The target, a papain family cysteine protease, poses a problem of mixed chemistry. Its site combines nonpolar side chains, charges of both signs and exposed backbone, so a binder has to cover greasy surface while giving the polar groups suitable partners. The binder here is a nanobody (VHH). All structures and outcomes below are computed predictions, and none comes from an assay.

Target sequence: MVKIIVDLRSKFGVARDQNPRPTCMAFAASDTHAALRPAWTPLSAEWAYYHAVKRDGGQPEDGSTLASMLAAIKSDGQPVEPEWPYIQSTPINVATWVPPKPSALFFRDHEACKAGLQDLVDQLDAGVPVLITMTLSNAFYLPDTDGVVDRNEAIDPKRRHAVVAAGHGERAGKRLVLIRNSWGGGWGLNGYAWLAEDYLTPRLIEASILTTEI

Starting nanobody: QVQLQESGGGLVQAGGSLRLTCALSERTESIIELGWFRQPPGKEREFVASLWSSNGNTHYTDSVKGRFTISRDNAENTLYLQMNSLKTEDTAVYYCAADDPPYYGGESDFDYWGQGTQVTVSS

Predicted structure:
């Protein structure tokens, strides 16, 4: 049974689903941004992904970098989700993949964090969700009945994913970090899972927070 | 564009040590993953070690754990591979590589590669 120490899930709405597109960063960043606004309204992941991909000089199938995603949220902003709804499959004709004209855009500054377990815990203790990147393994796909991922597996540096750290707790004396994923509410505990410190620490790659509204 | 240049290869007896150096042409604060690969004679290039500069986390292939150490000197803009207790099966061309910046969600490979340095371990 997980002992919850910090739980920021109330800042978020229903977990979203990226489908089989390489858009994990767009969902993690968009949901972190939306969680900082006064009331939860999903922000357009398609808009964020489009601008990050353009800043990366890439194509819709390429994924995105953290730096370009953060720059996009800061400088290109995001409208609410209904203004450009997420497209469930990778756009084939990039000439027609263009942003609509939005009625309003929301912009957010950002700050890099150290990508360490205690650094995450410090931000979460301050009530701040953390955008993180990590490597995956097979255990990540199947959290246990408590929603915990705790299996030690070989690290594949190329299986990379982005999620939101949204809390921390412990089980049996081991620290856990609560993460919000973008694989829908059927994964884990309604789209969330607890990552054990032994699982997360060697897999953690980058971390950032969103800061001042611009 | 980052350019990578390996040095420090050579001939060494089994049980000996070598330190490989990889000079990076630019300041690399945005580089998140740096790595060493090797290509043994007649085999495909294989992963040896990597380092994430964001937090210092390191990863090693099983055959080198405890013998090889990857490290980085940001001031000198240099990646190292300290190879101790060398074995004849460590004979290979060693390459350094950088993935700058890492992409998430898509497939990516290391963006930049050095030209390689030969390591030969004699029995």
């Amino acid at each position: 049974m997980v002992k919850i120490i910090v739980d920021l899930r109330s800042k978020f709405g229903v977990a979203r689903d990226q489908n089989p597109r390489p858009t994990c960063m767009a969902f993690a960043a968009s949901d972190t941004h939306a969680a900082l606004r006064p009331a939860w309204t999903p922000l357009s992941a398609e808009w964020a992904y489009y601008h990050a991909v353009k800043r990366d000089g890439g194509q819709p199938e390429d994924g995105s970098t953290l730096a370009s995603m953060l720059a996009a949220i800061k400088s290109d902003g995001q409208p609410v989700e209904p203004e450009w709804p997420y497209i469930q499959s990778t756009p084939i004709n990039v000439a027609t993949w263009v942003p609509p004209k939005p009625s309003a855009l929301f912009f957010r500054d950002h700050e890099a964090c150290k990508a360490g377990l205690q650094d995450l815990v410090d931000q979460l203790d301050a009530g701040v969700p953390v955008l993180i990147t990590m490597t995956l393994s097979n255990a990540f796909y199947l959290p246990d009945t408590d929603g915990v991922v705790d299996r030690n597996e070989a690290i594949d540096p190329k299986r990379r994913h982005a999620v939101v750290a949204a809390g921390h707790g412990e089980r049996a004396g081991k620290r856990l970090v609560l993460i919000r994923n973008s694989w829908g509410g059927g994964w884990g505990l309604n789209g969330y899972a607890w990552l054990a410190e032994d699982y997360l620490t060697p897999r953690l790659i980058e971390a950032s927070i969103l800061t001042t509204e611009i | 564009q980052v350019q990578l240049q390996e040095s420090g290869g050579g001939l060494v007896q089994a049980g000996g040590s070598l330190r490989l150096t990889c000079a990076l042409s630019e300041r690399t604060e945005s580089i998140i993953e740096l790595g060493w690969f090797r290509q043994p004679p007649g085999k495909e290039r294989e992963f040896v070690a990597s380092l994430w500069s964001s937090n210092g986390n390191t990863h090693y292939t099983d055959s080198v754990k405890g013998r090889f150490t990857i490290s980085r000197d940001n001031a000198e803009n240099t990646l190292y591979l300290q190879m101790n207790s060398l074995k004849t099966e460590d004979t290979a061309v060693y390459y350094c590589a950088a993935d700058d910046p890492p992409y998430y969600g898509g497939e990516s490979d290391f963006d930049y590669w050095g030209q390689g340095t030969q390591v030969t371990v004699s029995s």

Residues are numbered sequentially along each chain, without an antibody numbering scheme. Every mutation is in the binder, and each round is compared with the baseline, the best design up to that point.

## Round 1: p.Ser54Thr

With p.Ser54Thr in CDR2, the modelled interaction gets stronger, and the variant becomes the baseline. Threonine keeps serine's hydrogen bond to the backbone of target Ile205 and adds a methyl group, which may steady the loop. Elsewhere, binder Pro102 gains packing on target Arg160, while binder Glu107 settles against target Lys158, near the like charge of Asp156. Binder Asn55 loses its packing on target Ala115.

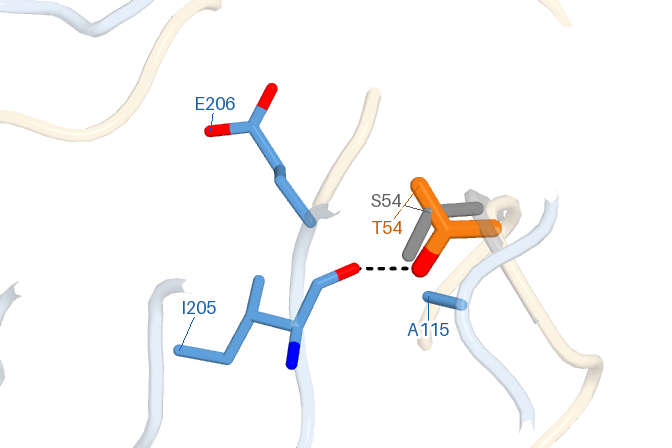
Binder mutation p.Ser54Thr beside target Ala115, Ile205 and Glu206, with the old side chain gray, the new one orange and target residues blue. These views use one predicted model apiece and draw its polar contacts as dashes; only those that persist from model to model count as bonds in the text.

## Round 2: p.Tyr103Pro/p.Glu107Val

The CDR3 pair p.Tyr103Pro/p.Glu107Val ranks far worse and is dropped. In the baseline, Tyr103 lies against target Asp56, Ser64 and Thr65 and hydrogen bonds to Asp56 and Arg160, while Glu107 touches target Lys158 and Arg159. The variant cannot be placed reliably. Proline removes the phenol and restricts the backbone, and valine removes a charge, so either could be responsible.

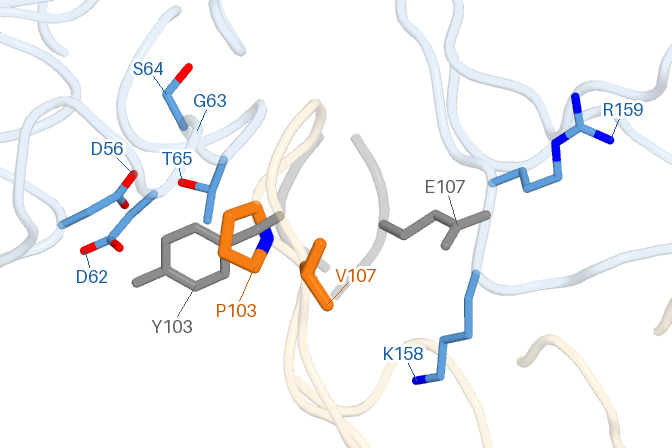
Mutations p.Tyr103Pro/p.Glu107Val with target Asp56, Asp62 to Thr65, Lys158 and Arg159.

## Round 3: p.Pro101Asn

The CDR3 mutation p.Pro101Asn is predicted to bind far worse and is not kept. Pro101 rests on target Thr65, whereas the asparagine variant has no dependable pose. Proline's rigidity may help shape the loop in this particular sequence.

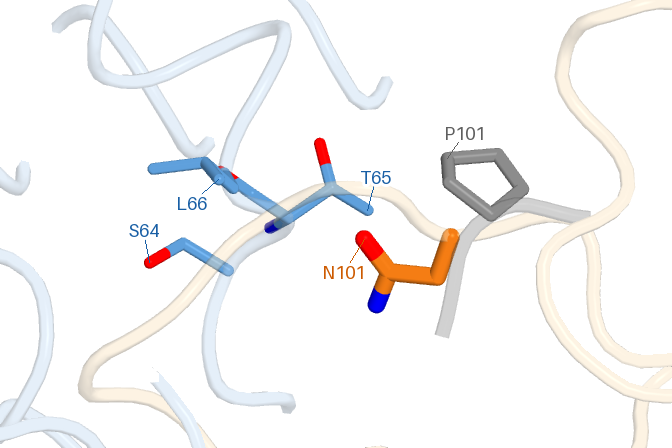
Mutation p.Pro101Asn, laid onto the earlier design's pose, near target Ser64, Thr65 and Leu66.

## Round 4: p.Trp52Ser

The modelled interface deteriorates sharply with p.Trp52Ser, so the baseline stands. The CDR2 tryptophan spreads across target Thr135, Arg203, Leu204 and Ile205. Serine is too small to cover that surface, which probably explains why no convincing complex emerges.

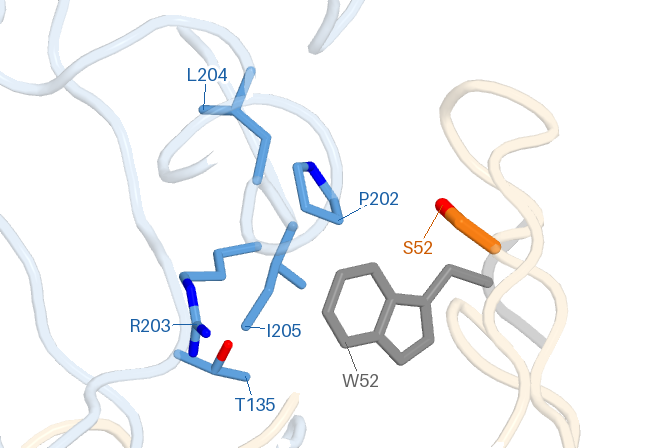
Mutation p.Trp52Ser with target Thr135 and Pro202 to Ile205.

## Round 5: p.Gly105Glu

Introducing p.Gly105Glu into CDR3 leaves the ranking essentially unchanged, and it is not adopted. Glycine only grazes the target. Glutamate hydrogen bonds to target Gln18 and His161 and packs against Pro22, Cys24 and His161, but binder Glu107 leaves target Lys158 and Arg159. That loss, or the cost of stripping water from a carboxylate, may offset the gains.

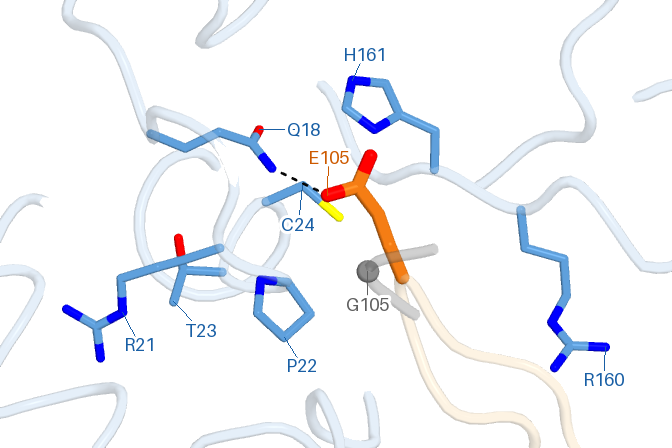
Mutation p.Gly105Glu among target Gln18, Arg21 to Cys24, Arg160 and His161.

## Round 6: p.Ser50Leu/p.Asp99Glu

Together, p.Ser50Leu/p.Asp99Glu improve the modelled interface, and both are carried forward. In CDR2, Ser50 has no stable contact, whereas leucine reaches target Pro157, a suitable nonpolar partner. In CDR3, glutamate preserves aspartate's salt bridge to target Arg160 with a longer side chain. Binder Asn57 and Tyr104 gain packing on target Pro202 and Ile205 respectively, while the Pro102 and Glu107 contacts gained in round 1 disappear. Neither mutation can be credited alone.

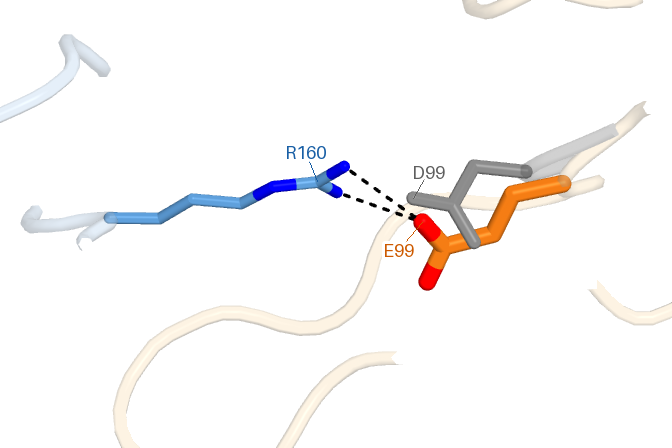
Mutation p.Asp99Glu beside target Arg160.

## Round 7: p.Tyr104Asn

The p.Tyr104Asn variant ranks about level with the baseline and is set aside. Tyr104, in CDR3, packs on target Met25, Thr133, Arg160, Ile205 and Glu206, hydrogen bonds to Thr133 and Glu206, and pairs backbone to backbone with Ser64. Asparagine merely brushes the target, and the pose shifts. Binder Asp100 now meets target Thr65 and approaches the like charge of Glu206, while binder Pro101 moves from Thr65 to Arg160. The new arrangement may compensate, though the contacts do not show how.

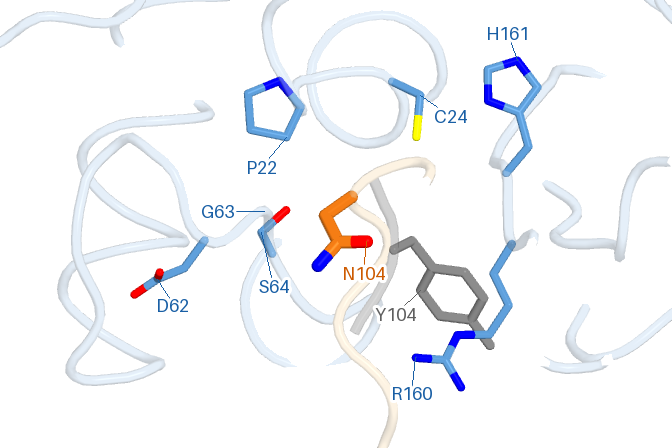
Mutation p.Tyr104Asn with target Pro22, Cys24, Asp62 to Ser64, Arg160 and His161.

## Round 8: p.Thr54Trp/p.His59Leu

Predicted binding is much worse with the CDR2 pair p.Thr54Trp/p.His59Leu, which is discarded. Thr54 bonds to the backbone of target Ile205 and His59 leans on target Ile155, but the variant finds no credible placement. Tryptophan replaces a small hydroxyl with a bulky ring system, and leucine removes the imidazole. Their effects cannot be separated.

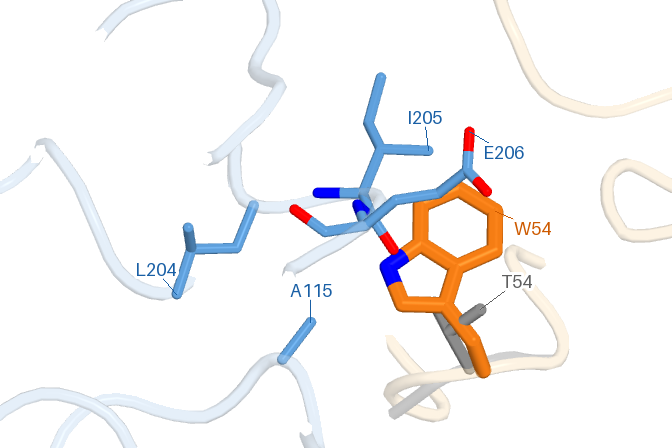
Mutation p.Thr54Trp, laid onto the earlier design's pose, near target Ala115 and Leu204 to Glu206.

## Round 9: p.Ile32Thr

The modelled interaction gets weaker with p.Ile32Thr in CDR1, and isoleucine stays. Ile32 packs against target Glu206, which the shorter, more polar threonine hardly reaches. Binder Tyr104 also loses target Ile205, although binder His59 gains Pro202. Nonpolar bulk appears useful here, even beside an acidic residue.

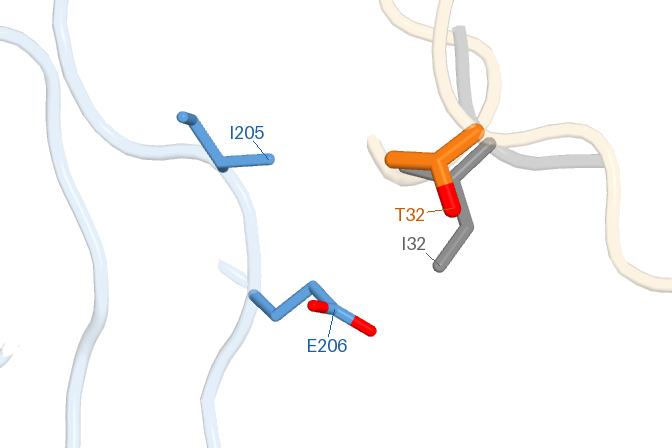
Mutation p.Ile32Thr next to target Ile205 and Glu206.

## Round 10: p.Tyr103Glu/p.Tyr104Leu

The combination p.Tyr103Glu/p.Tyr104Leu ranks far below the baseline and is rejected. Both CDR3 tyrosines make broad contact with the target, and without them the pose is uncertain. Glutamate would bring negative charge toward target Asp56, and leucine lacks the hydroxyl that suits target Thr133 and Glu206. Either or both may contribute.

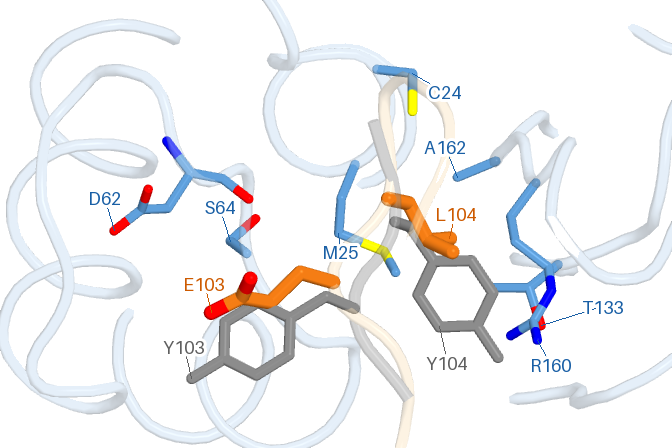
Mutations p.Tyr103Glu/p.Tyr104Leu with target Cys24, Met25, Asp62, Ser64, Thr133, Arg160 and Ala162.

## Round 11: p.Pro101Asn

On the current baseline, p.Pro101Asn is predicted to bind better and is retained. Asparagine packs on target Thr65 as proline does, while binder Tyr104 loses target Ile205 and binder Ser108 loses its hydrogen bond to target Arg160. These contacts do not explain the gain. The only sequence difference from round 3 is p.Ser50Leu/p.Asp99Glu, which may support the loop enough to make proline's rigidity unnecessary.

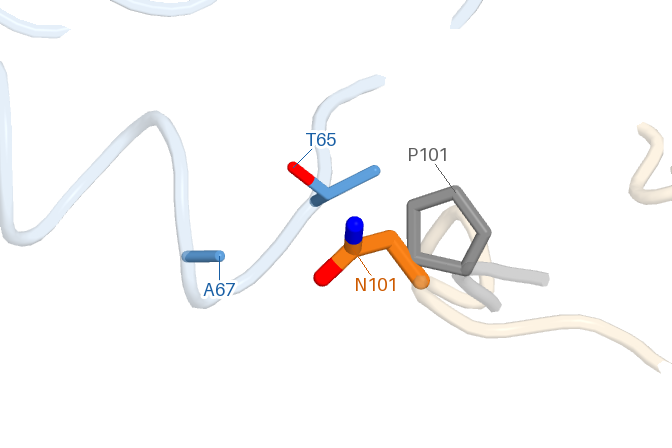
Mutation p.Pro101Asn near target Thr65 and Ala67.

## Round 12: p.Tyr104Leu

On its own, p.Tyr104Leu ranks worse and is not taken forward. Leucine keeps the backbone bond to target Ser64 and the packing on Met25, Thr133 and Arg160, and it adds His161 and Ala162. However, it cannot hydrogen bond to target Thr133 or Glu206. Those bonds probably matter in this pose, although round 7 suggests that a shifted pose can manage without them.

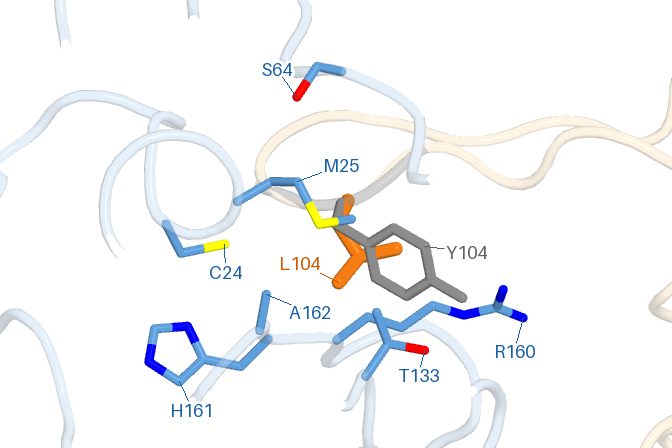
Mutation p.Tyr104Leu among target Cys24, Met25, Ser64, Thr133 and Arg160 to Ala162.

## Round 13: p.Asn57Phe

With p.Asn57Phe in CDR2, the modelled interaction gets much weaker, and the baseline holds. Asn57 hydrogen bonds to the backbone of target Thr201 and Pro202. Phenylalanine packs on the same residues without those bonds, and binder Leu50 loses target Pro157. The ring likely covers backbone groups that need a polar partner.

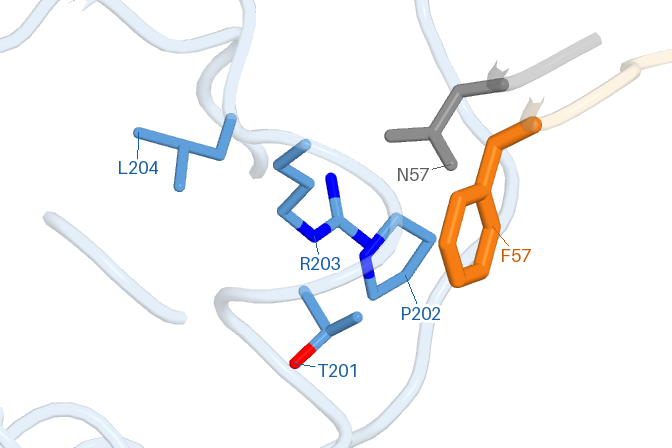
Mutation p.Asn57Phe alongside target Thr201 to Leu204.

## Round 14: p.Ser53Thr

The modelled interface improves with p.Ser53Thr, which joins the baseline. Neither residue touches the target consistently, so contacts offer no explanation. The branched threonine may help position CDR2 from its place between binder Trp52 and Thr54.

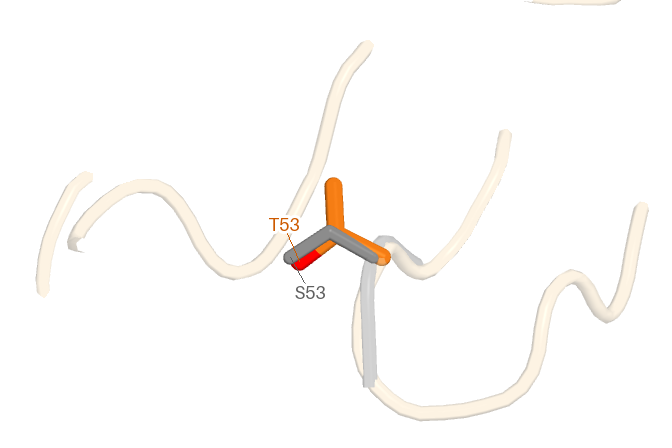
Mutation p.Ser53Thr, with no target residue close enough to be drawn.

## Round 15: p.Leu50Arg/p.Glu99Gln

The pair p.Leu50Arg/p.Glu99Gln is predicted to bind worse and is left out. Arginine still packs on target Pro157 but sets a positive charge near target Arg160, while neutral glutamine gives up the salt bridge to that residue. Binder Trp52 trades target Thr135, Arg203 and Leu204 for Arg160, and binder Ser108 regains its bond to Arg160. Both mutations plausibly worsen the charge balance, though neither is isolated.

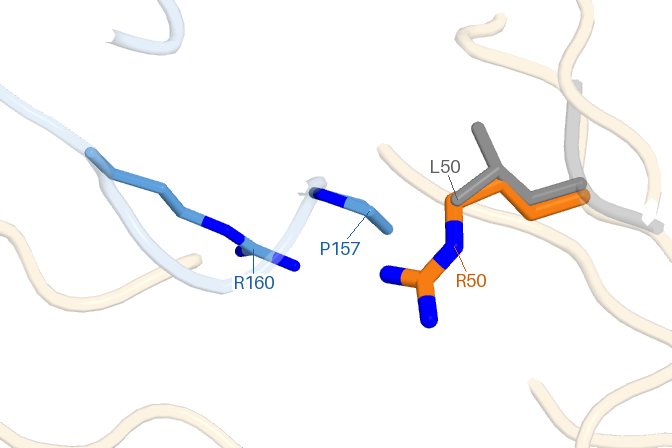
Mutation p.Leu50Arg near target Pro157 and Arg160.

## Round 16: p.Phe110Tyr

The ranking barely moves with p.Phe110Tyr, and phenylalanine remains. This CDR3 position has no lasting contact in either form, so the added hydroxyl has no evident partner on the target.

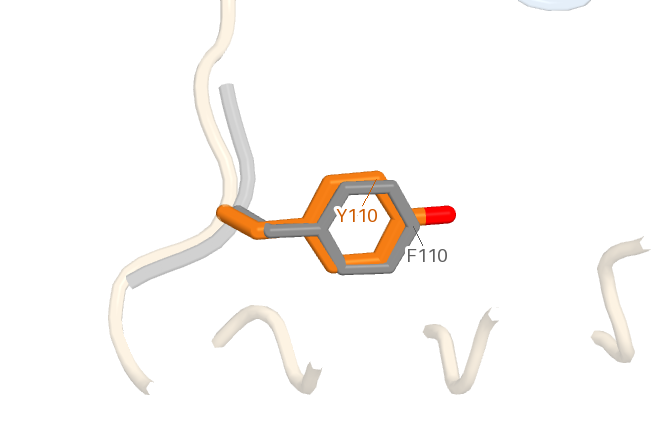
Mutation p.Phe110Tyr, with no target residue near enough to be drawn.

## Round 17: p.Glu29Asp

Predicted binding is about the same with p.Glu29Asp, so the baseline is unchanged. This CDR1 mutation shortens the side chain while keeping its charge, and neither residue engages the target steadily.

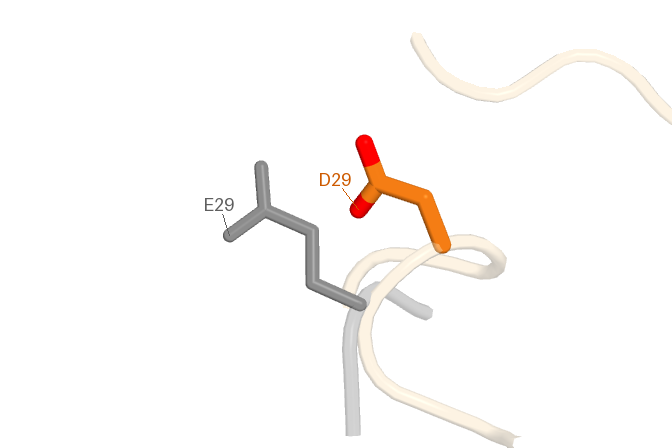
Mutation p.Glu29Asp, with no target residue within drawing range.

## The resulting design

The best design is the round 14 baseline, which carries p.Ser50Leu/p.Ser53Thr/p.Ser54Thr/p.Asp99Glu/p.Pro101Asn. It ranks far better than the start, and its interface is predicted with confidence.

Final nanobody: QVQLQESGGGLVQAGGSLRLTCALSERTESIIELGWFRQPPGKEREFVALLWTTNGNTHYTDSVKGRFTISRDNAENTLYLQMNSLKTEDTAVYYCAAEDNPYYGGESDFDYWGQGTQVTVSS

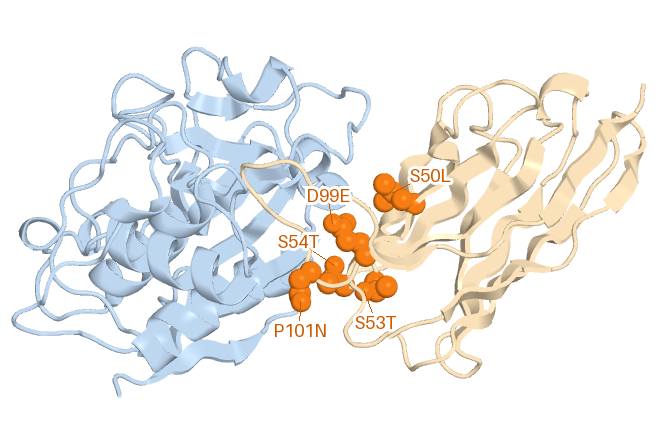
The whole final complex, with the target pale blue, the binder pale orange and side chains that differ from the start as orange spheres.

## What this target wants

In CDR2, the predictions favor a large aromatic, Trp52, over target Thr135 and Arg203 to Ile205. Around it they favor compact polar residues that bond to the target's backbone: Thr54 to Ile205, Asn55 to Ala115 and Leu204, and Asn57 to Thr201. Binder Leu50 and His59 cover target Pro157 and Ile155, and binder Thr53 appears to help indirectly.

Target Arg160 is best met by acidic side chains, here binder Glu33 and Glu99, and target Glu206 by the nonpolar bulk of binder Ile32. In CDR3, Tyr103 covers target Asp56 and Asp62 to Thr65, although it is never mutated alone. Binder Tyr104 combines packing with hydrogen bonds to target Thr133 and Glu206, and asparagine matches it only with a shift in pose. At binder position 101, asparagine is favored over proline only once Leu50 and Glu99 are present.

The predictions disfavor shrinking binder Trp52 or Ile32, putting a nonpolar residue in place of Asn57 or Tyr104, and making the binder more positive near target Arg160. Added contacts alone, as at binder position 105, do not ensure better predicted binding.